Q: The target is the flagellar protein FliS from Eubacteriales: MIEKEYLAGRVASANDAQLVAIVYEGLIDSLNESIDNIKKGDIQRLGESINKCREILAELIATLSGDSEIAMNYKSLYMYVNELITKAHISMDTEKLYEAVKVVTPLHEGWSELGEKLFKESIENGKASQAVSGMTYGNGYLNEQFTGSGNKWEKG

The starting minibinder is: NAMIRKILIKLRFFRVAVKSKDDAIEWLELAKEQLRNGPDFSEDSQLVIDKMDEAIEELEALPDDPSEEAIGAVLQPVPDLIRSVL

Modelled complex:
Amino acid sequence: MIEKEYLAGRVASANDAQLVAIVYEGLIDSLNESIDNIKKGDIQRLGESINKCREILAELIATLSGDSEIAMNYKSLYMYVNELITKAHISMDTEKLYEAVKVVTPLHEGWSELGEKLFKESIENGKASQAVSGMTYGNGYLNEQFTGSGNKWEKG
Amino acid sequence: NAMIRKILIKLRFFRVAVKSKDDAIEWLELAKEQLRNGPDFSEDSQLVIDKMDEAIEELEALPDDPSEEAIGAVLQPVPDLIRSVL
Repeated sequence: MIEKEYLAGRVASANDAQLVAIVYEGLIDSLNESIDNIKKGDIQRLGESINKCREILAELIATLSGDSEIAMNYKSLYMYVNELITKAHISMDTEKLYEAVKVVTPLHEGWSELGEKLFKESIENGKASQAVSGMTYGNGYLNEQFTGSGNKWEKG
Repeated sequence: NAMIRKILIKLRFFRVAVKSKDDAIEWLELAKEQLRNGPDFSEDSQLVIDKMDEAIEELEALPDDPSEEAIGAVLQPVPDLIRSVL
């Protein structure tokens, strides 16, 4: 059985939307590890997985460009997720981490769908079998609505 | 230099996500090839490659199955160097 594609190749060939999706995947994985560590009472591993969540959020915040309304909304969302993580760590309660996963999951889905769409378009336009990888950062491109009030756009 | 800037962005995300030294070494080798084969190769591109070679040597010197923190620490000087040439 072949392991999931290794991270190095995924990052090297990722378009910008795929790269953002990979980052959200890592954040969700670290949130789930933190949930497991709380359930197991593994304090040392919990500290490690919480630190990973914070590092990923810091990179997401640092790569936001500009001060547009969309970029500010993403920044507020990341700060909220940071707050949930801190409360979960202090209280040793998984409820805040489940909430964090609920917040991040639709972002991951939206960027994954955009990334897959852009990849397929690049393959069909460049049928000369040349893989296209592009890099543009700009978190907040995706006009998917997310407010935490239950509004969302899941299919385009 | 657009290629160096692209590599910095990818490296920042890769560093926080990588879990194994083999993946780190492989990513650095892929990034070096992108610099060598990409447009606008420069003295700065070579400085970045040299720094990546140093990181690969240090990764190879780590014990088998090193912590994610150890891998990240070995990688950190690379984005620091890249920022200094941008």

A: All structures and changes in binding here come from a model's prediction of each variant's interface, not from measurement.

Q: With the starting binder as the template, what does D to L at position 23 do?

A: The binder's D23, in helix 2, only grazes the target's Y6, L7 and A8. This design ranks far worse, and the model cannot place it reliably. A bulkier, nonpolar side chain may fit poorly there.

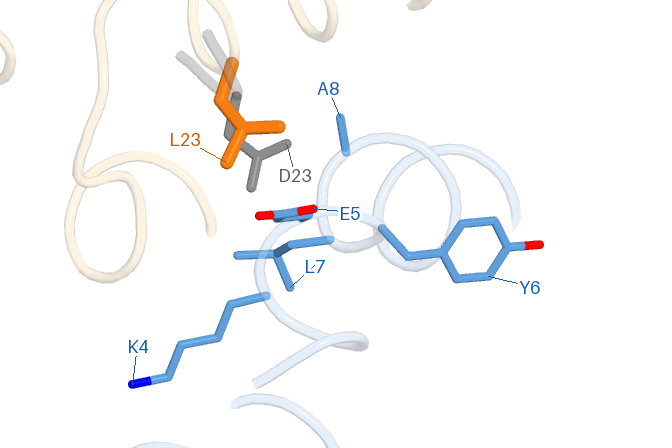
D to L at position 23, with the old side chain gray, the new one orange and target residues K4 to A8 blue. Throughout, dashed lines are the polar contacts of just the one model drawn; the description keeps to bonds found in a majority of the models.

Q: What about R to I at position 12?

A: R12, in helix 1, lies against the target's E59 and forms a salt bridge with it. The swap ranks far worse, leaving no dependable pose. Isoleucine cannot pair with a carboxylate, so the lost charge pair is the likely cause.

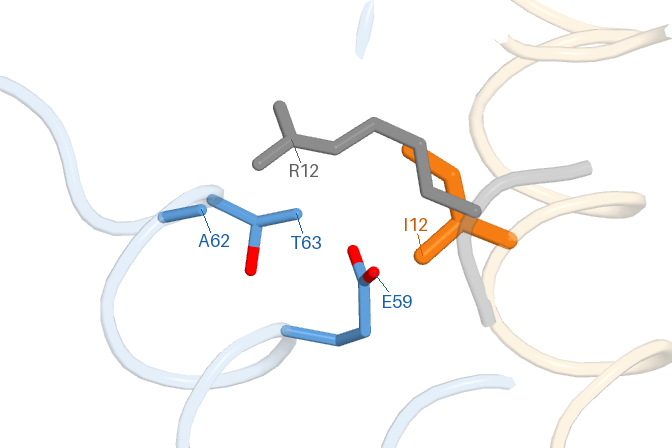
R to I at position 12, beside target residues E59, A62 and T63.

Q: And D to V at position 23?

A: This again replaces the aspartate that skims the target's Y6, L7 and A8, and it ranks worse. Valine rests on the target's K4 and L7; the binder's W27 gains contact with target A12, while its F14 loses target A8. Valine is nonpolar too, but its smaller size may make it less disruptive than leucine.

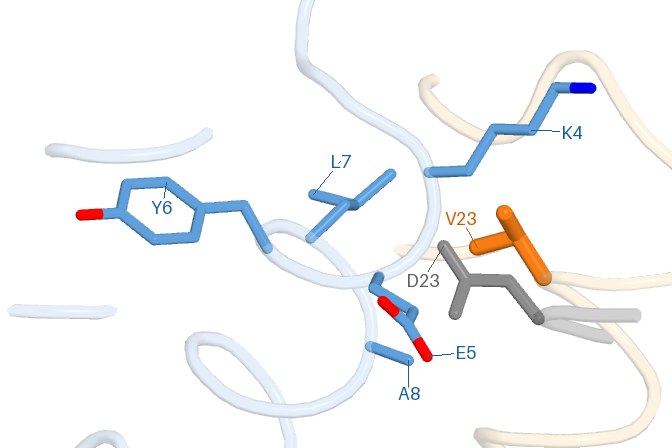
D to V at position 23, with target residues K4 to A8.

Q: How does V to D at position 16 fare?

A: V16, in helix 1, touches the target's E55 and I56, and its backbone hydrogen-bonds to target K52. The design ranks far worse and has no trustworthy placement. Aspartate probably sacrifices nonpolar packing while bringing a negative charge close to E55.

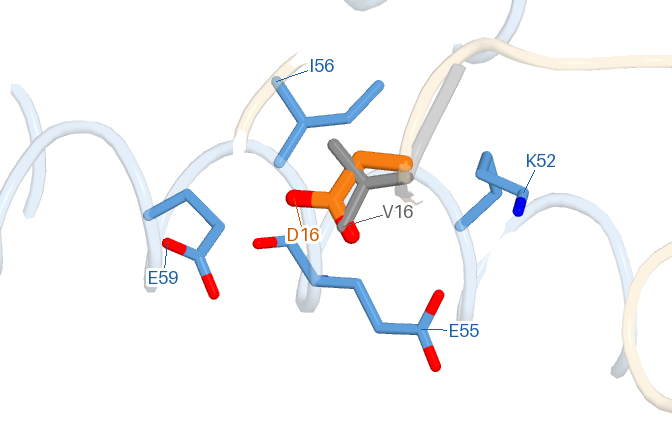
V to D at position 16, laid onto the earlier design's pose, with target residues K52, E55, I56 and E59.

Q: What happens with E to K at position 26?

A: E26, in helix 2, leans on the target's A8. The ranking hardly moves, so the template stays. Lysine keeps the same contact, suggesting that charge matters little here.

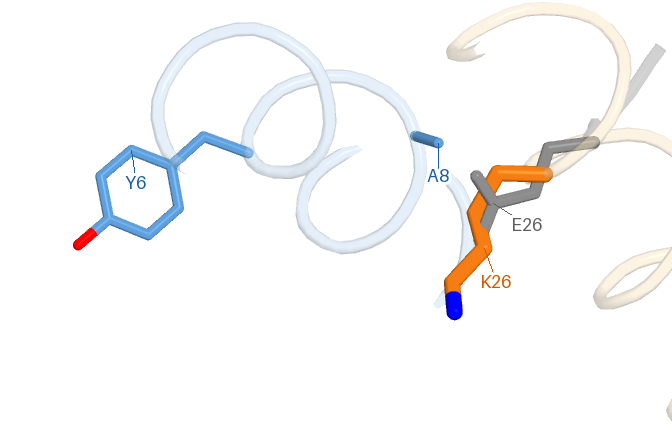
E to K at position 26, near target residues Y6 and A8.

Q: And E to M at position 26?

A: The glutamate's partner is again the target's A8. This design ranks about level with the template and is not kept. Methionine also meets A8, while the binder's D23 settles against target L7 and its E68 nears the like-charged target E33. Several long side chains seem to serve equally at 26.

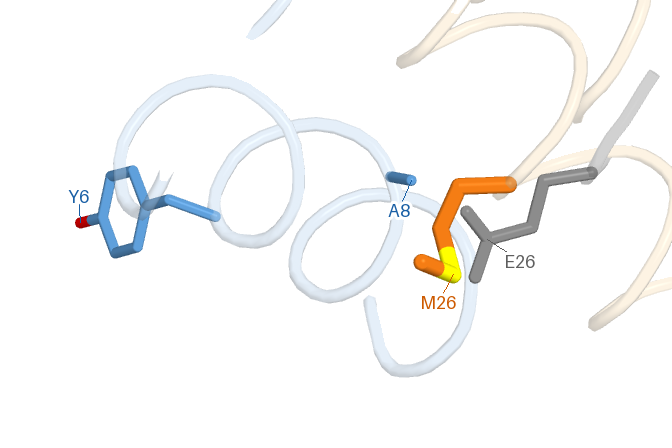
E to M at position 26, near target residues Y6 and A8.

Q: What comes of W to F at position 27?

A: W27, in helix 2, covers the target's A8 and V11. The swap ranks better and becomes the template. Phenylalanine keeps both contacts and adds target A12 as the pose shifts, though the binder's K10 loses its hydrogen bond to the V11 backbone. The smaller ring may sit more snugly on these short side chains.

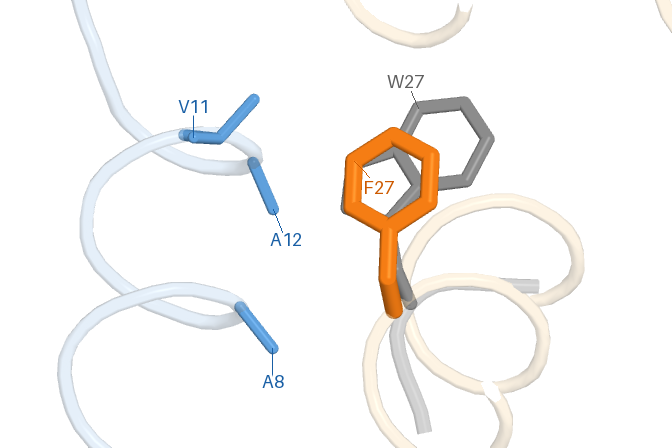
W to F at position 27, facing target residues A8, V11 and A12.

Q: How about F to L at position 13?

A: F13, in helix 1, spans the target's L19, V23, E59 and T63. Leucine ranks worse. It holds on to L19 and V23 only, so the ring's reach is probably needed to cover this patch.

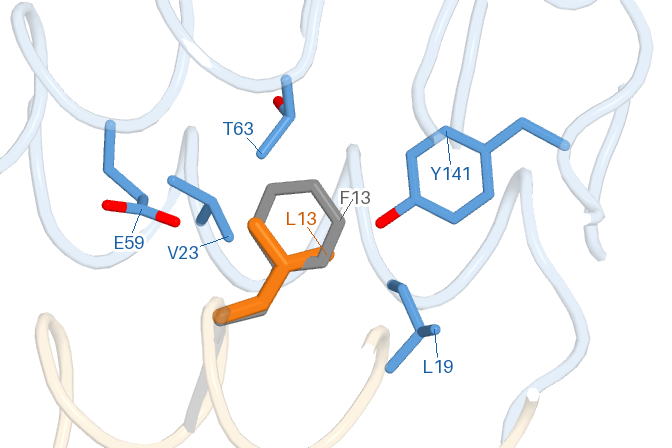
F to L at position 13, with the old binder laid onto the new pose, among target residues L19, V23, E59, T63 and Y141.

Q: What does D to Y at position 23 do?

A: In the current template, D23 touches the target's A8 and hydrogen-bonds to its backbone. With tyrosine the design ranks far worse, and no reliable complex emerges. Taken with leucine and valine, this suggests a tight spot suited to a small polar group that can bond to backbone.

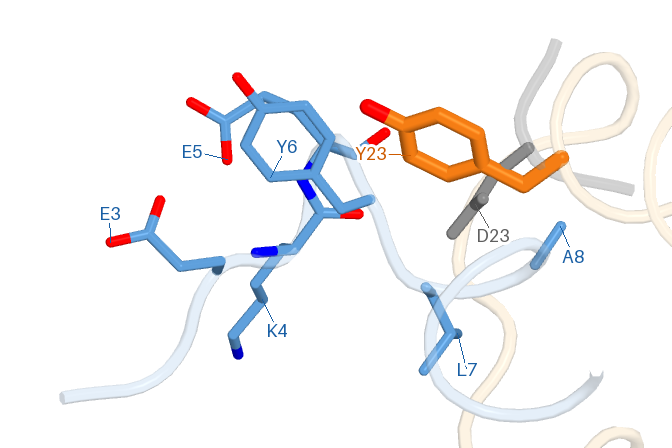
D to Y at position 23, with target residues E3 to A8.

Q: And R to N at position 15?

A: R15, in helix 1, just brushes the target's E55. The swap ranks worse. Asparagine finds no lasting contact and the pose moves, with the binder's I9 meeting target Y141 and its V16 backbone bonding to target K52. The contacts don't explain the drop, though arginine may offer longer-range attraction to this acidic stretch.

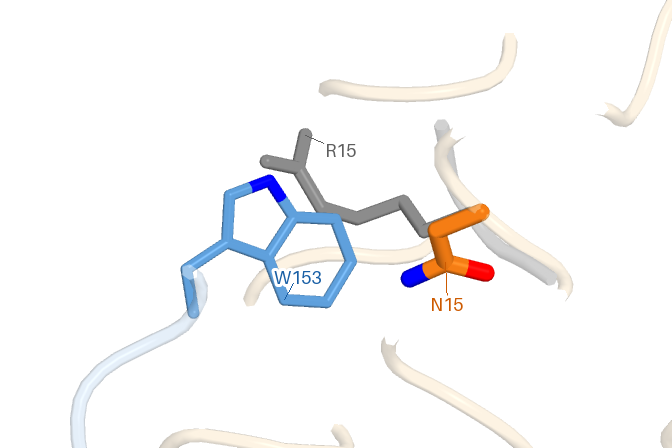
R to N at position 15, with the old binder laid onto the new pose and target residue W153 drawn.

Q: What about D to R at position 22?

A: D22, in helix 2, has no consistent partner on the target. The ranking is essentially unchanged, and the template stands. Arginine forms a salt bridge with the target's E5 in a shifted pose, but such a pair may add little if water competes for it.

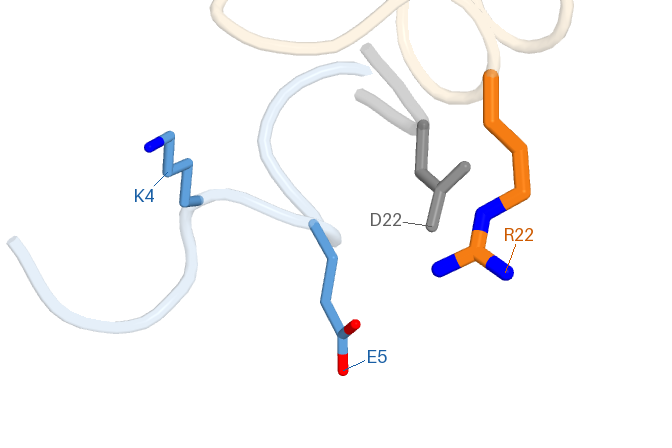
D to R at position 22, near target residues K4 and E5.

Q: How does V to A at position 16 compare?

A: In this template V16 sits against the target's E55 and I56. Alanine ranks worse and makes no stable contact. Along with the aspartate result, that points to a need for some nonpolar bulk here.

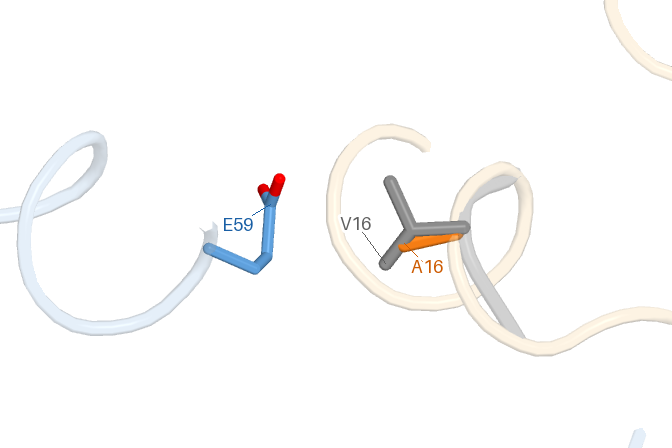
V to A at position 16, with the old binder laid onto the new pose, near target residue E59.

Q: What happens with L to H at position 8?

A: L8, in helix 1, makes no regular contact with the target. This design ranks better and takes over as the template, carrying F27 along. Histidine makes none either, but the binder's K10 regains its bond to the backbone of target V11. The binder's E68 and E69 also approach like charges, the target's E33 and E48 respectively. Any benefit seems indirect, and these mixed changes don't clearly explain it.

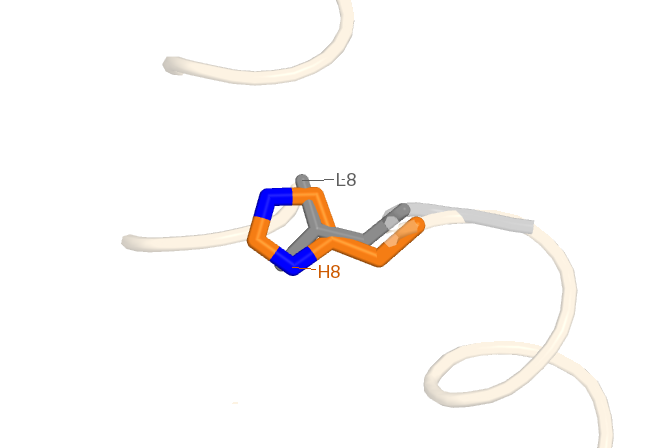
L to H at position 8, with no target residue close enough to be drawn.

Q: And S to Y at position 20?

A: S20, in a loop, touches the target's K4 and hydrogen-bonds to its backbone and to target E5. The design ranks about the same, so serine stays. Tyrosine lies against target K4 and Y6. The binder's F13 picks up target L60 and its V16 backbone bonds to target K52, while its K19 leaves K4 and its E68 parts from target E33. New packing may roughly offset the serine's lost bonds.

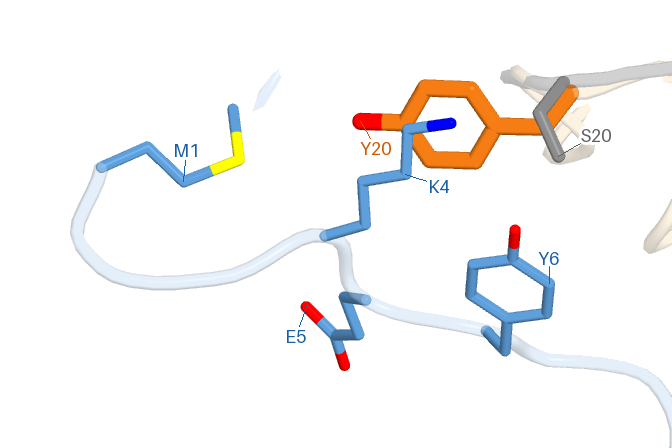
S to Y at position 20, with target residues M1, K4, E5 and Y6.

Q: What comes of K to D at position 10?

A: K10, in helix 1, hydrogen-bonds to the backbone of the target's V11, A12 and A14, and lies along V11 and L19. Aspartate ranks far worse. It only touches V11, and helix 2 loosens too: the binder's D23 stops packing against target A8, and its F27 and L30 lose target A12. Lysine's amino group likely anchors the binder to carbonyls at the end of a target helix, which a short, negative side chain cannot do.

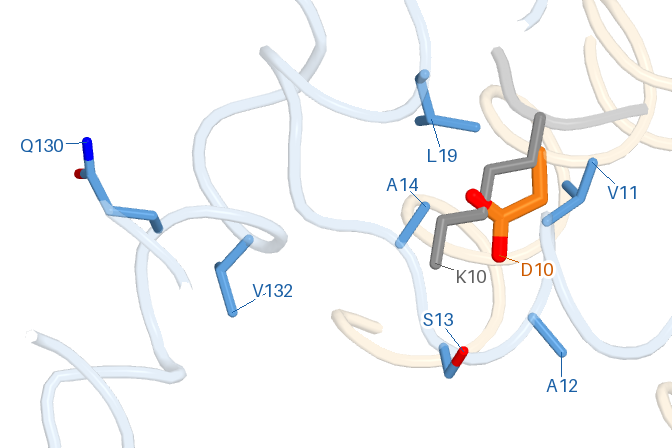
K to D at position 10, with target residues including V11, A12, S13, A14 and L19.

Q: How does A to L at position 17 fare?

A: A17, in helix 1, makes only glancing contact with the target's I2 and L7. The swap ranks better and joins the template. Leucine reaches the target's I22, V23, G26 and I56. The binder's F13 adds target L60, its V16 adds target E59 and the backbone bond to target K52, and its E68 moves off target E33. Leucine probably fills a hydrophobic hollow that alanine leaves empty.

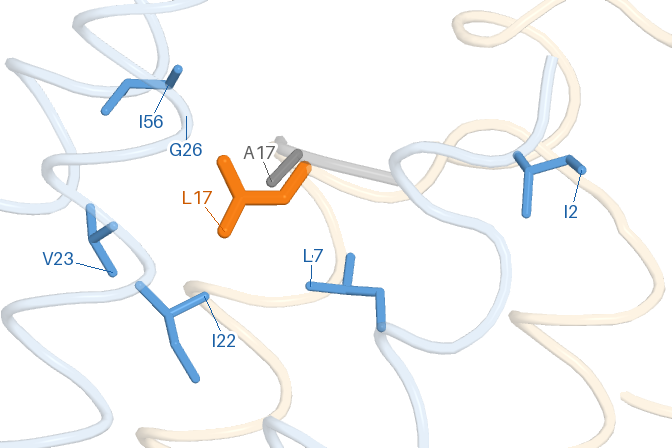
A to L at position 17, among target residues I2, L7, I22, V23, G26 and I56.

Q: Which design ranks best overall?

A: The one combining W to F at position 27, L to H at position 8 and A to L at position 17. It ranks far better than the start, with a confidently predicted interface.

Its sequence is: NAMIRKIHIKLRFFRVLVKSKDDAIEFLELAKEQLRNGPDFSEDSQLVIDKMDEAIEELEALPDDPSEEAIGAVLQPVPDLIRSVL

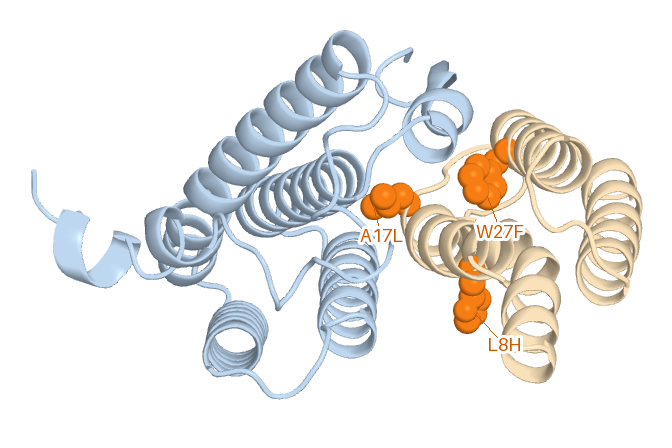
The whole final complex, with the target pale blue, the binder pale orange and the side chains that differ from the start as orange spheres.

Q: So what does this target want from a binder?

A: The predictions favor a nonpolar core on binder helix 1: phenylalanine at 13 across the target's L19, V23 and T63, valine at 16 against its E55 and I56, and leucine at 17 by its I22, V23 and G26. On helix 2, they prefer phenylalanine to tryptophan at 27, over the target's A8, V11 and A12.

Around that core they favor specific polar partners: lysine at 10 for the target backbone at V11, A12 and A14, arginine at 12 for target E59, and aspartate at 23 for the target backbone at L7 and A8. Histidine at 8 and arginine at 15 are also preferred, for unclear reasons, while binder positions 20, 22 and 26 tolerate the swaps tried.

For predicted binding, avoid aspartate at 10 or 16, losing the positive charge at 12, smaller side chains at 13, 16 or 17, and nonpolar or bulky residues at 23.